# A nanobody against a type III secretion apparatus protein

The starting design was a 121-residue nanobody directed at a type III secretion system apparatus protein from Candidatus Hamiltonella defensa.

Target sequence: MDINLVVTRNLQLFVRLAQLPCESIESCMEWRIGQRVVFLEVRQQRVLLTTGRLQEYANNTQLFDLQKRWRLERFQGIPQRIYLLNAGVMVSCCFDFSSRAELWYQIYLQQYVLLRSLPGTWS

Starting nanobody: QVQLVESGGGLVQAGGSLRLSCAASGFTFSISTMRWYRQAPGKEREWVAAIRNLFGREYYADSVKGRFTISRDNAKNTVYLQMNSLKPEDTAVYYCNVRVWTGSSISTSYWGQGTQVTVSA

The two are predicted to dock like this:
């Protein structure tokens, strides 16, 4: 594991707060919860958090709806990238290593709220 | 059923190269993250490299950066590990790994049987 101890401790706290099963901290971690996917990555001295909603036939209308609802203040000033992939709609952001897991968790919850606002069944 | 089959291991002199393959089946390859681990005699299994198939992003342990390259072939559901400038400390059994969701909230790790890499001085 090539992640420094402080970041490792914050990653451990984040996965505990988010109730994500984790045997060991790695640079590239992922989870699937129903149609929700969560990616947590350590790269280039940043922590990347991505939450996604898996959907067949995701379309540009859904992307546009999320971009209209996106508000920087709901994410404590941390920019979110919202994008469409063949597998679904994703919301992603970066944190520097000075930030704490509690912040990451709060942003994680807001990413979920944003994705949940799309129409359709979500579990 | 999830299957991972590693191949390409062998004996090579220091400074040499090997290419490992991991053929995968039984899960949705495009949203998976596939990983290589290795385990040397008397040591714990350690992570070597990962590729996030959805984005094509590659990740490496510091000990192999610049020497190893992970890649994928979506048509063959196969992940590769190109190992260059091999050192005796790279000697290990190399394992391919994937986490696959078996229910809505739980992933299960699957492992291949491993392929031996031996680097002689």
């Amino acid at each position: 594991m090539d992640i420094n101890l402080v970041v490792t401790r914050n990653l451990q706290l984040f996965v505990r707060l988010a109730q994500l099963p984790c045997e060991s901290i790695e640079s590239c971690m992922e989870w699937r919860i129903g149609q929700r996917v969560v990616f947590l990555e350590v790269r280039q001295q940043r922590v990347l958090l991505t939450t996604g909603r898996l959907q067949e036939y995701a379309n540009n209308t859904q992307l546009f709806d999320l971009q209209k609802r996106w508000r920087l203040e709901r994410f404590q000033g941390i920019p979110q990238r919202i994008y469409l992939l063949n597998a679904g709609v994703m919301v992603s952001c970066c944190f520097d290593f000075s930030s704490r897991a509690e912040l990451w968790y709060q942003i994680y919850l807001q990413q979920y709220v944003l994705l949940r606002s799309l129409p359709g069944t979500w579990s | 059923q999830v299957q991972l089959v590693e191949s390409g291991g062998g004996l090579v002199q220091a400074g040499g190269s090997l290419r490992l393959s991991c053929a995968a089946s039984g899960f949705t390859f495009s949203i998976s993250t596939m990983r290589w681990y290795r385990q040397a005699p008397g040591k714990e299994r350690e992570w070597v490299a990962a590729i996030r198939n959805l984005f094509g992003r590659e990740y490496y342990a510091d000990s192999v950066k610049g020497r190893f390259t992970i890649s994928r072939d979506n048509a063959k559901n196969t992940v590769y590990l190109q190992m260059n400038s091999l050192k005796p400390e790279d000697t290990a059994v190399y394992y391919c790994n994937v986490r696959v969701w078996t229910g809505s909230s739980i992933s299960t790790s699957y492992w291949g049987q491993g392929t031996q890499v031996t680097v002689s001085a």

All structures and binding changes here came from a computational model assessing predicted interfaces, and none was measured. Residues are numbered sequentially along each chain, without an antibody numbering scheme.

The binder lay against strands of the target that displayed both acidic and nonpolar side chains. In CDR1, Arg35 formed salt bridges with target Glu26 and Glu30. In CDR2, Arg52 paired with target Glu30 and Glu41, while Arg57 and Tyr59 also engaged that Glu41. Binder Leu54 and Phe55 covered a hydrophobic patch made of target Phe39, Tyr83 and Leu85. In CDR3, Trp101 rested along target Glu30, Trp31 and Arg32.

Each design below was made by mutating the best binder so far, called the baseline, and was compared with it.

## The CDR2 flank and CDR3

In design 1, Glu58→Thr was expected to leave binding about as it was. This CDR2 glutamate had no steady partner on the target, and threonine only grazed target Arg43. Removing the charge apparently mattered little so far out on the rim, and the baseline was kept.

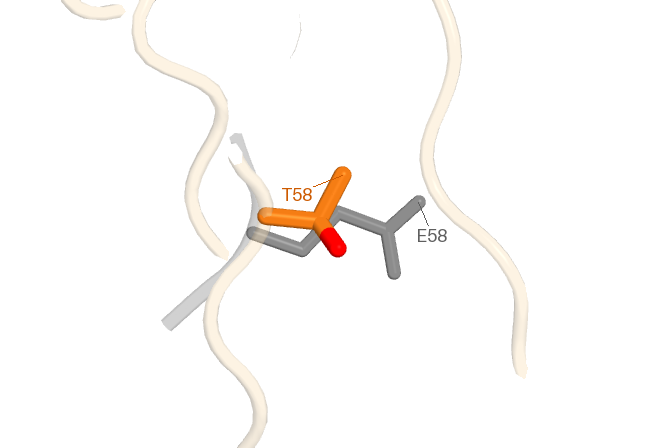
Glu58→Thr, with no target residue near enough to draw; close-ups show old side chains in gray, new ones in orange and target residues in blue. Dashes in these pictures mark polar contacts in a single prediction; a bond that most other predictions lack is treated as absent in the text.

Design 2 combined Trp101→Lys and Ser104→Tyr in CDR3, a probable impairment. The tryptophan had lain across target Glu30, Trp31 and Arg32, whereas the serine had only brushed that strand and the adjoining Gly34. The mutant could not be placed reliably. Trading a broad ring for a flexible cation beside an arginine may have been costly, but the added tyrosine could also have been responsible.

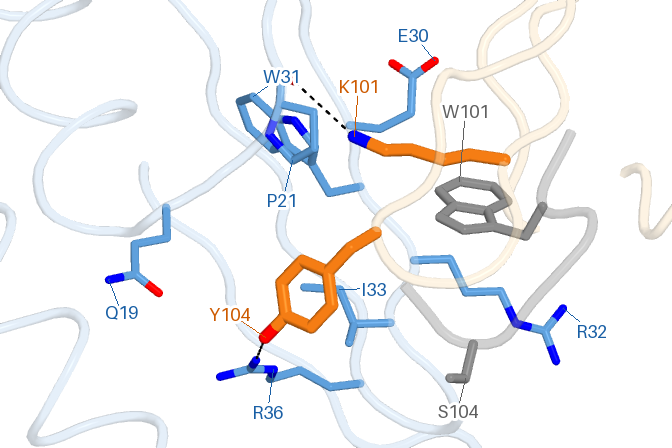
Trp101→Lys and Ser104→Tyr near target Pro21, Glu30, Trp31, Arg32 and Ile33.

Carrying Ser105→Pro, design 3 was probably a stronger binder than the baseline. Serine had skimmed target Pro21 and Arg32; proline settled against that Pro21, and binder Arg57 gained contact with target Leu48. Proline offers a nonpolar ring and restricts the backbone, and either property could have helped CDR3 here. This design became the baseline.

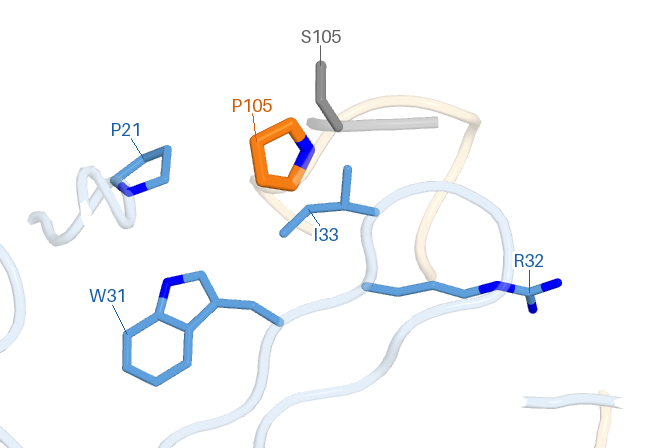
Ser105→Pro beside target Pro21, Trp31, Arg32 and Ile33.

## The hydrophobic patch and the rim

Phe55→Leu likely made design 4 a looser binder. The phenylalanine in CDR2 had leaned on target Tyr83, and no dependable pose emerged with leucine. Keeping the position hydrophobic was evidently insufficient, although the contacts did not reveal why.

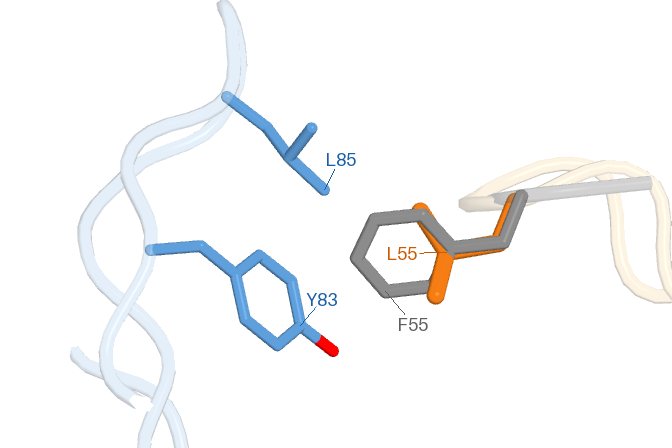
Phe55→Leu near target Tyr83 and Leu85.

In design 5, Leu54→Tyr was predicted to weaken binding greatly. Binder Leu54 had nestled among target Phe39, Leu85 and Met90, and the mutant's placement was uncertain. A long, rigid ring tipped with a hydroxyl may have fitted poorly into a nonpolar site that accommodated leucine.

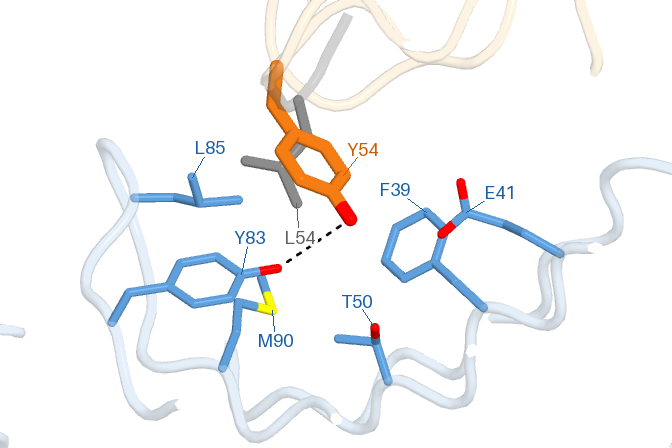
Leu54→Tyr among target Phe39, Tyr83, Leu85 and Met90.

Design 6 repeated Glu58→Thr on the Pro105 baseline, a probable wash. Glutamate had made glancing contact with target Arg43, and the threonine mutant formed a backbone hydrogen bond to it. Such a bond needs no particular side chain, and it brought no clear advantage.

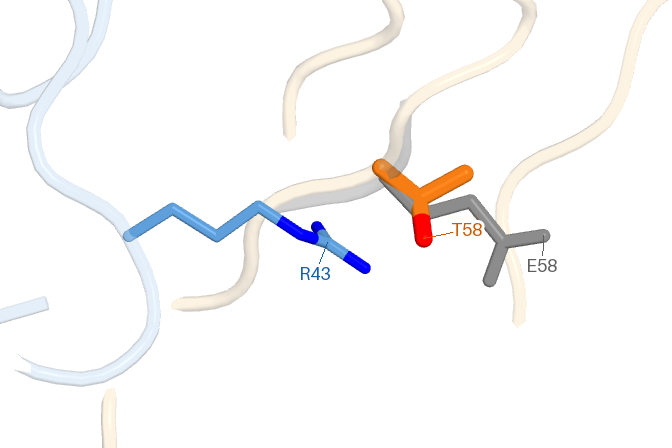
Glu58→Thr beside target Arg43.

With Ile106→Val in CDR3, design 7 probably bound no differently from the baseline. Valine sat more snugly against target Pro21 than isoleucine had, and framework Asp62 formed a backbone hydrogen bond to target Asp2. However, binder Leu54 lost contact with target Phe39 and Met90. The gains and losses may have cancelled, and Ile106 was retained.

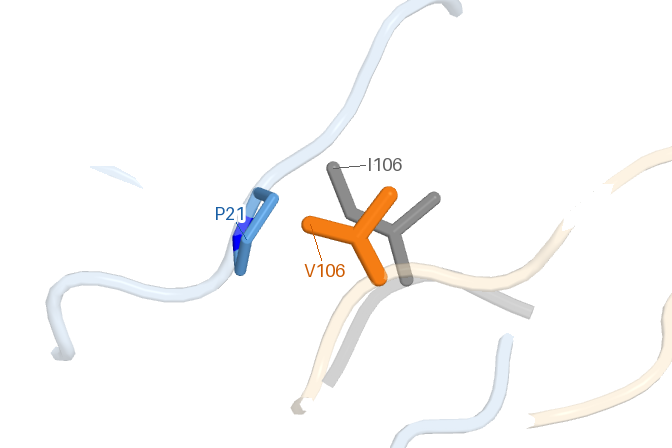
Ile106→Val beside target Pro21.

Leu54→Asn likely loosened binding in design 8. Asparagine is close to leucine in size, but it offered a polar amide to the site formed by target Phe39, Leu85 and Met90. No trustworthy pose was found. Together with the tyrosine result, this suggested that the site preferred a nonpolar side chain of moderate size.

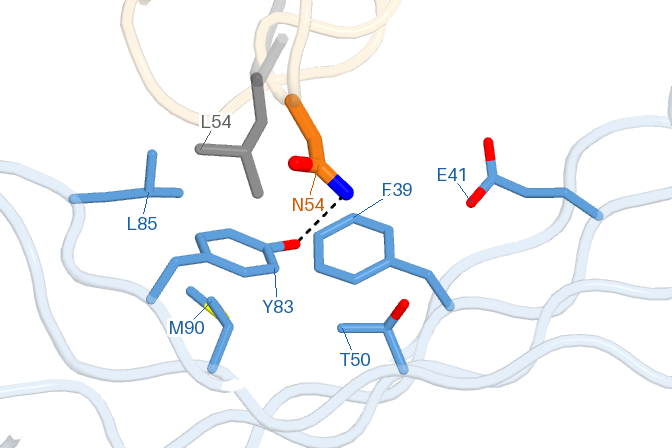
Leu54→Asn among target Phe39, Tyr83, Leu85 and Met90.

## The acidic edge

In design 9, Arg99→Tyr and Pro105→Asp together were expected to weaken binding severely. These CDR3 mutations removed a salt bridge to target Glu26 and replaced the ring that met target Pro21 with a charged group. The complex could not be modelled with confidence. Either loss could have been damaging, and their effects could not be separated.

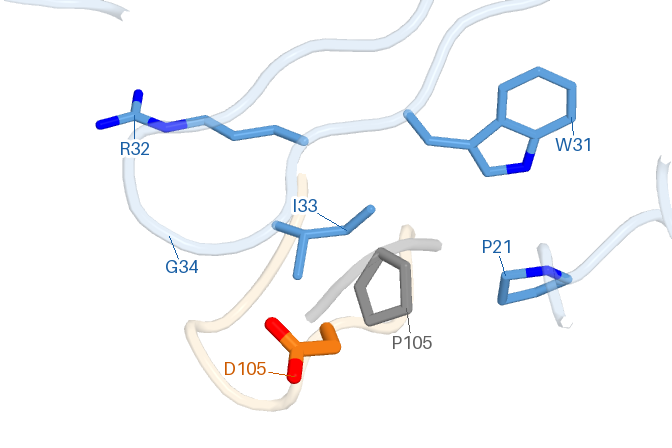
Pro105→Asp near target Pro21, Trp31, Arg32 and Ile33.

Design 10 introduced Arg35→Lys in CDR1, a probable impairment and a large one. The arginine had bridged target Glu26 and Glu30 while hydrogen bonding to the backbone of target Cys28. The lysine mutant had no reliable pose. Lysine keeps the charge, but its amino group probably could not span the partners reached by the broad guanidinium group in this arrangement.

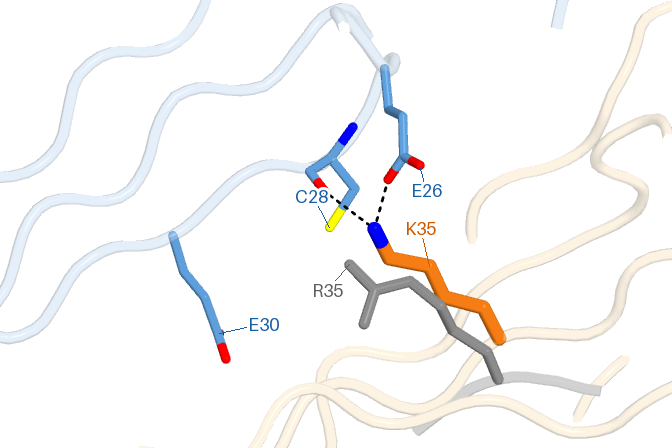
Arg35→Lys near target Glu26, Cys28 and Glu30.

## The CDR2 tip and the arginine contacts

Carrying Phe55→Asp, design 11 was probably a far stronger binder than the baseline. The ring's contact with target Tyr83 gave way to an aspartate contact with target Leu85. An acid beside a leucine hardly explained the gain, but the interface also changed elsewhere.

In CDR1, Ile31 left target Leu54 and formed a backbone hydrogen bond with target Arg32. Binder Thr33 hydrogen bonded to target Glu30, which lost its salt bridge to binder Arg35. Binder Ser104 met target Ile33, and binder Arg52 lay less closely against target Glu41. The small polar residue may have let the nanobody seat itself differently along the strand. This design became the baseline.

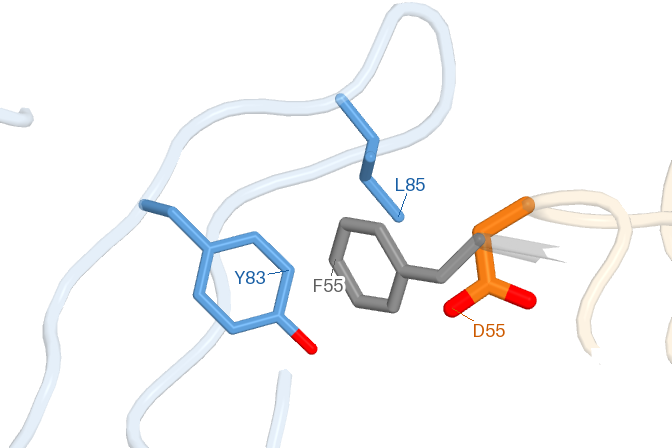
Phe55→Asp near target Tyr83 and Leu85.

Arg52→Leu likely made design 12 a much looser binder. The arginine had both rested on target Phe39 and formed a salt bridge with target Glu41. Leucine kept the first contact and reached target Cys28, but could not pair with the acid. New contacts from binder Tyr59 to target Arg43 and from binder Arg99 to target Glu26 did not compensate.

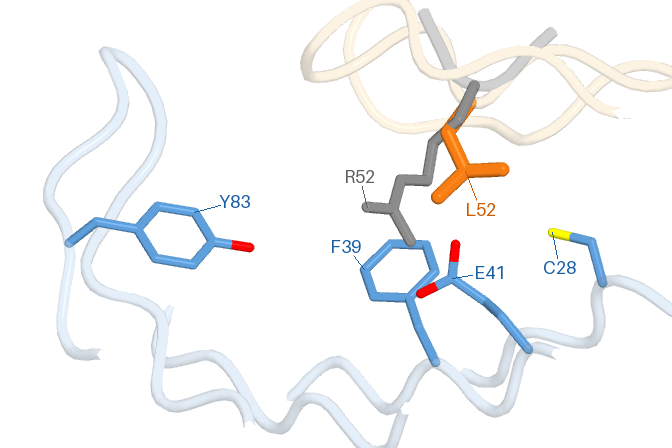
Arg52→Leu among target Cys28, Phe39, Glu41 and Tyr83.

In design 13, Arg35→Lys was tried on the Asp55 baseline and was expected to leave binding essentially unchanged. Lysine kept the salt bridge to target Glu26, though not the hydrogen bond to the backbone of target Cys28. Arginine was no longer bridging to target Glu30, which may explain why a previously costly mutation was now tolerated. Arg35 stayed in the baseline.

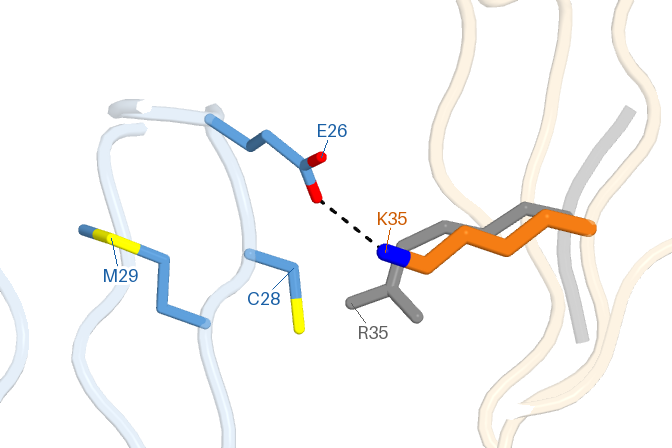
Arg35→Lys near target Glu26, Cys28 and Met29.

Design 14 carried Arg52→Val, a probable impairment. Like leucine, valine touched target Phe39 and gave up the salt bridge to target Glu41. Contacts also shifted elsewhere, with binder Arg57 leaving target Arg43 and binder Tyr59 meeting it. The loss common to both mutants suggested that position 52 needed its charge, although the contacts did not clarify why leucine cost more.

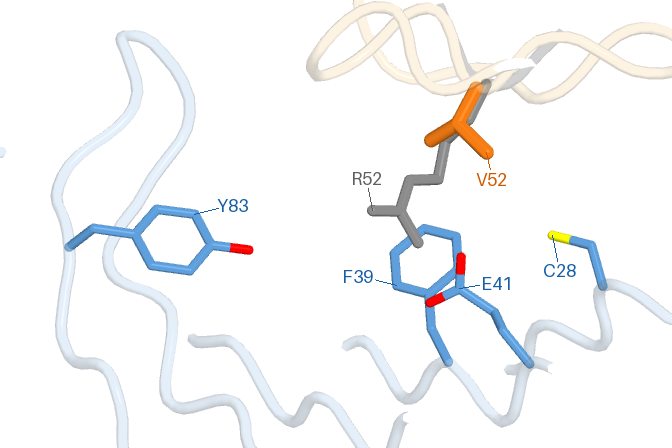
Arg52→Val among target Cys28, Phe39, Glu41 and Tyr83.

## Along CDR2 and into CDR3

With Tyr59→Glu, design 15 probably bound about as well as the baseline. Tyrosine had lain against target Cys28 and Glu41 and hydrogen bonded to the latter, whereas glutamate put a like charge beside that acid. Meanwhile, binder Arg99 replaced Arg35 as the partner of target Glu26, binder Ile106 met target Pro21, and binder Ser104 lost its contacts. These shifts may have offset an unfavorable local change. Tyr59 was kept.

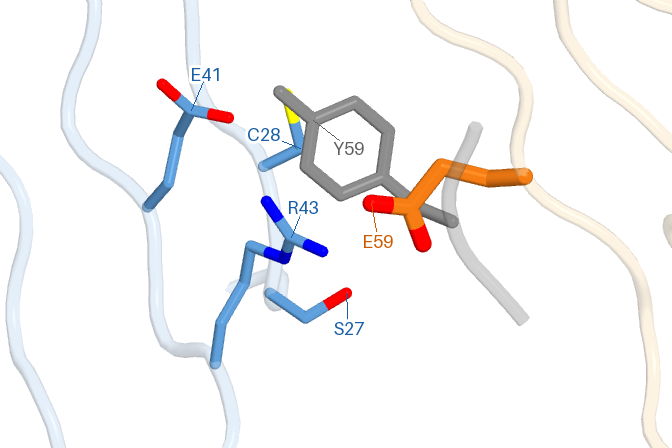
Tyr59→Glu near target Ser27, Cys28, Glu41 and Arg43.

Glu58→Thr and Thr102→Ser together likely made design 16 a tighter binder. Position 58 went from a backbone hydrogen bond with target Arg43 to a faint contact, and position 102 had no steady partner before or after. Elsewhere in CDR3, Arg99 paired with target Glu26, Pro105 reached target Ile33 and Ile106 met target Pro21, while Ser104 let go of target Ile33 and Gly34.

The benefit therefore appeared indirect. Glu58→Thr alone had been neutral on earlier baselines, but Thr102→Ser was never tested alone, so neither could be given the credit. Both were carried into the new baseline.

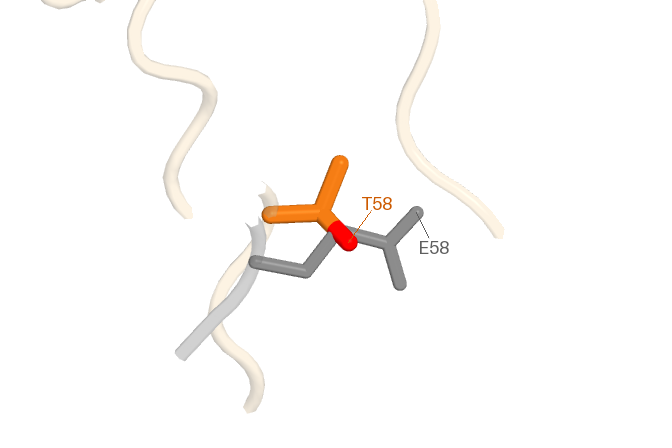
Glu58→Thr, with no target residue close enough to be shown.

In design 17, Asp55→Leu was predicted to weaken binding sharply. Leucine touched target Tyr83 as well as the Leu85 that aspartate had contacted. However, binder Ile31 lost its backbone hydrogen bond to target Arg32 and returned to target Leu54, and binder Ile106 left target Pro21. This partial reversal of design 11 supported the inference that position 55 mattered more through the seating of the whole binder than through local hydrophobic contact.

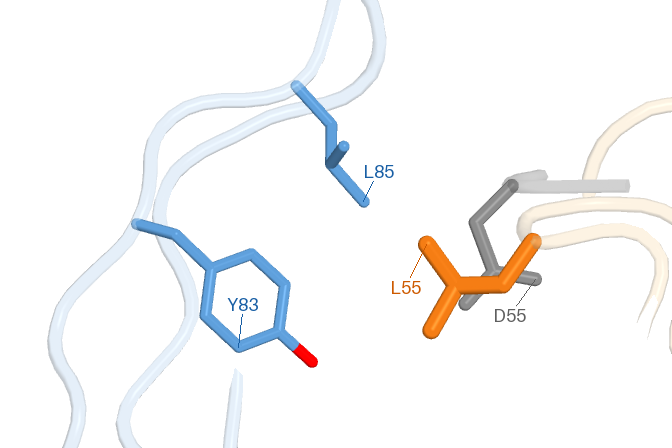
Asp55→Leu near target Tyr83 and Leu85.

Design 18 introduced Tyr59→Val, a probable impairment. Valine retained contact with target Cys28 but could not hydrogen bond to target Glu41. Glutamate had also lost that bond with little predicted cost, so the bond alone was not the explanation. A longer or more polar side chain may have suited the position, though the two mutations were made on different baselines.

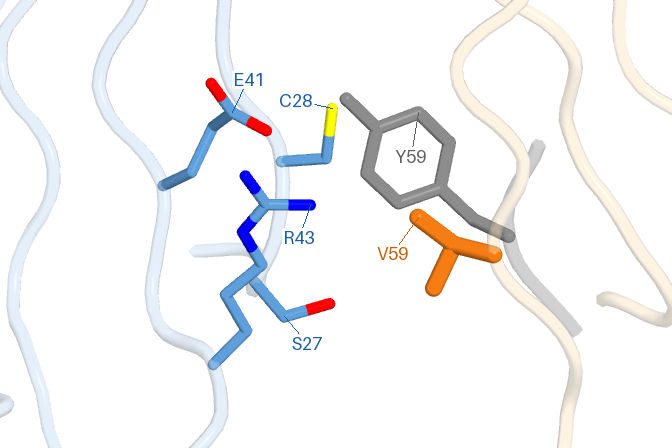
Tyr59→Val near target Ser27, Cys28, Glu41 and Arg43.

## What this target wants from a binder

The best binder was design 16, which differed from the start by Phe55→Asp, Glu58→Thr, Thr102→Ser and Ser105→Pro. Its interface was modelled with confidence, and it was predicted to bind far better than the starting nanobody.

Final sequence: QVQLVESGGGLVQAGGSLRLSCAASGFTFSISTMRWYRQAPGKEREWVAAIRNLDGRTYYADSVKGRFTISRDNAKNTVYLQMNSLKPEDTAVYYCNVRVWSGSPISTSYWGQGTQVTVSA

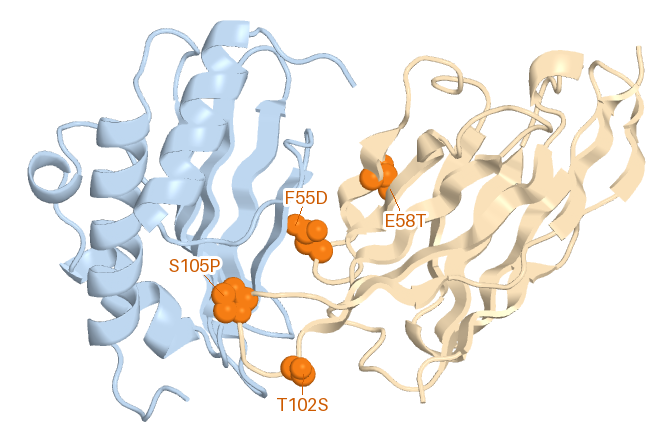
The whole final complex, with the target in pale blue, the binder in pale orange and side chains that differ from the start as orange spheres.

The predictions favored a CDR2 with arginine at 52, to pair with target Glu41 while resting on Phe39, and leucine at 54, to fit among target Phe39, Leu85 and Met90. Beside them, aspartate at 55 was preferred, accompanied by hydrogen bonds from binder Ile31 and Thr33 to target Arg32 and Glu30. Binder Arg57 and Tyr59 also engaged target Glu41, although glutamate was tolerated at 59.

In CDR3, the predictions favored proline at 105, facing target Pro21 and Ile33, with isoleucine or valine at 106. Binder Trp101 covered the target strand from Glu30 to Arg32, and binder Arg99 supplied a positive charge for target Glu26. Both appeared worth keeping, though each was mutated only alongside another residue.

The predictions argued against leucine or valine at 52, tyrosine or asparagine at 54, a return to leucine or phenylalanine at 55, and valine at 59. Lysine at 35 was disfavored while that position bridged target Glu26 and Glu30, and was acceptable once it no longer did.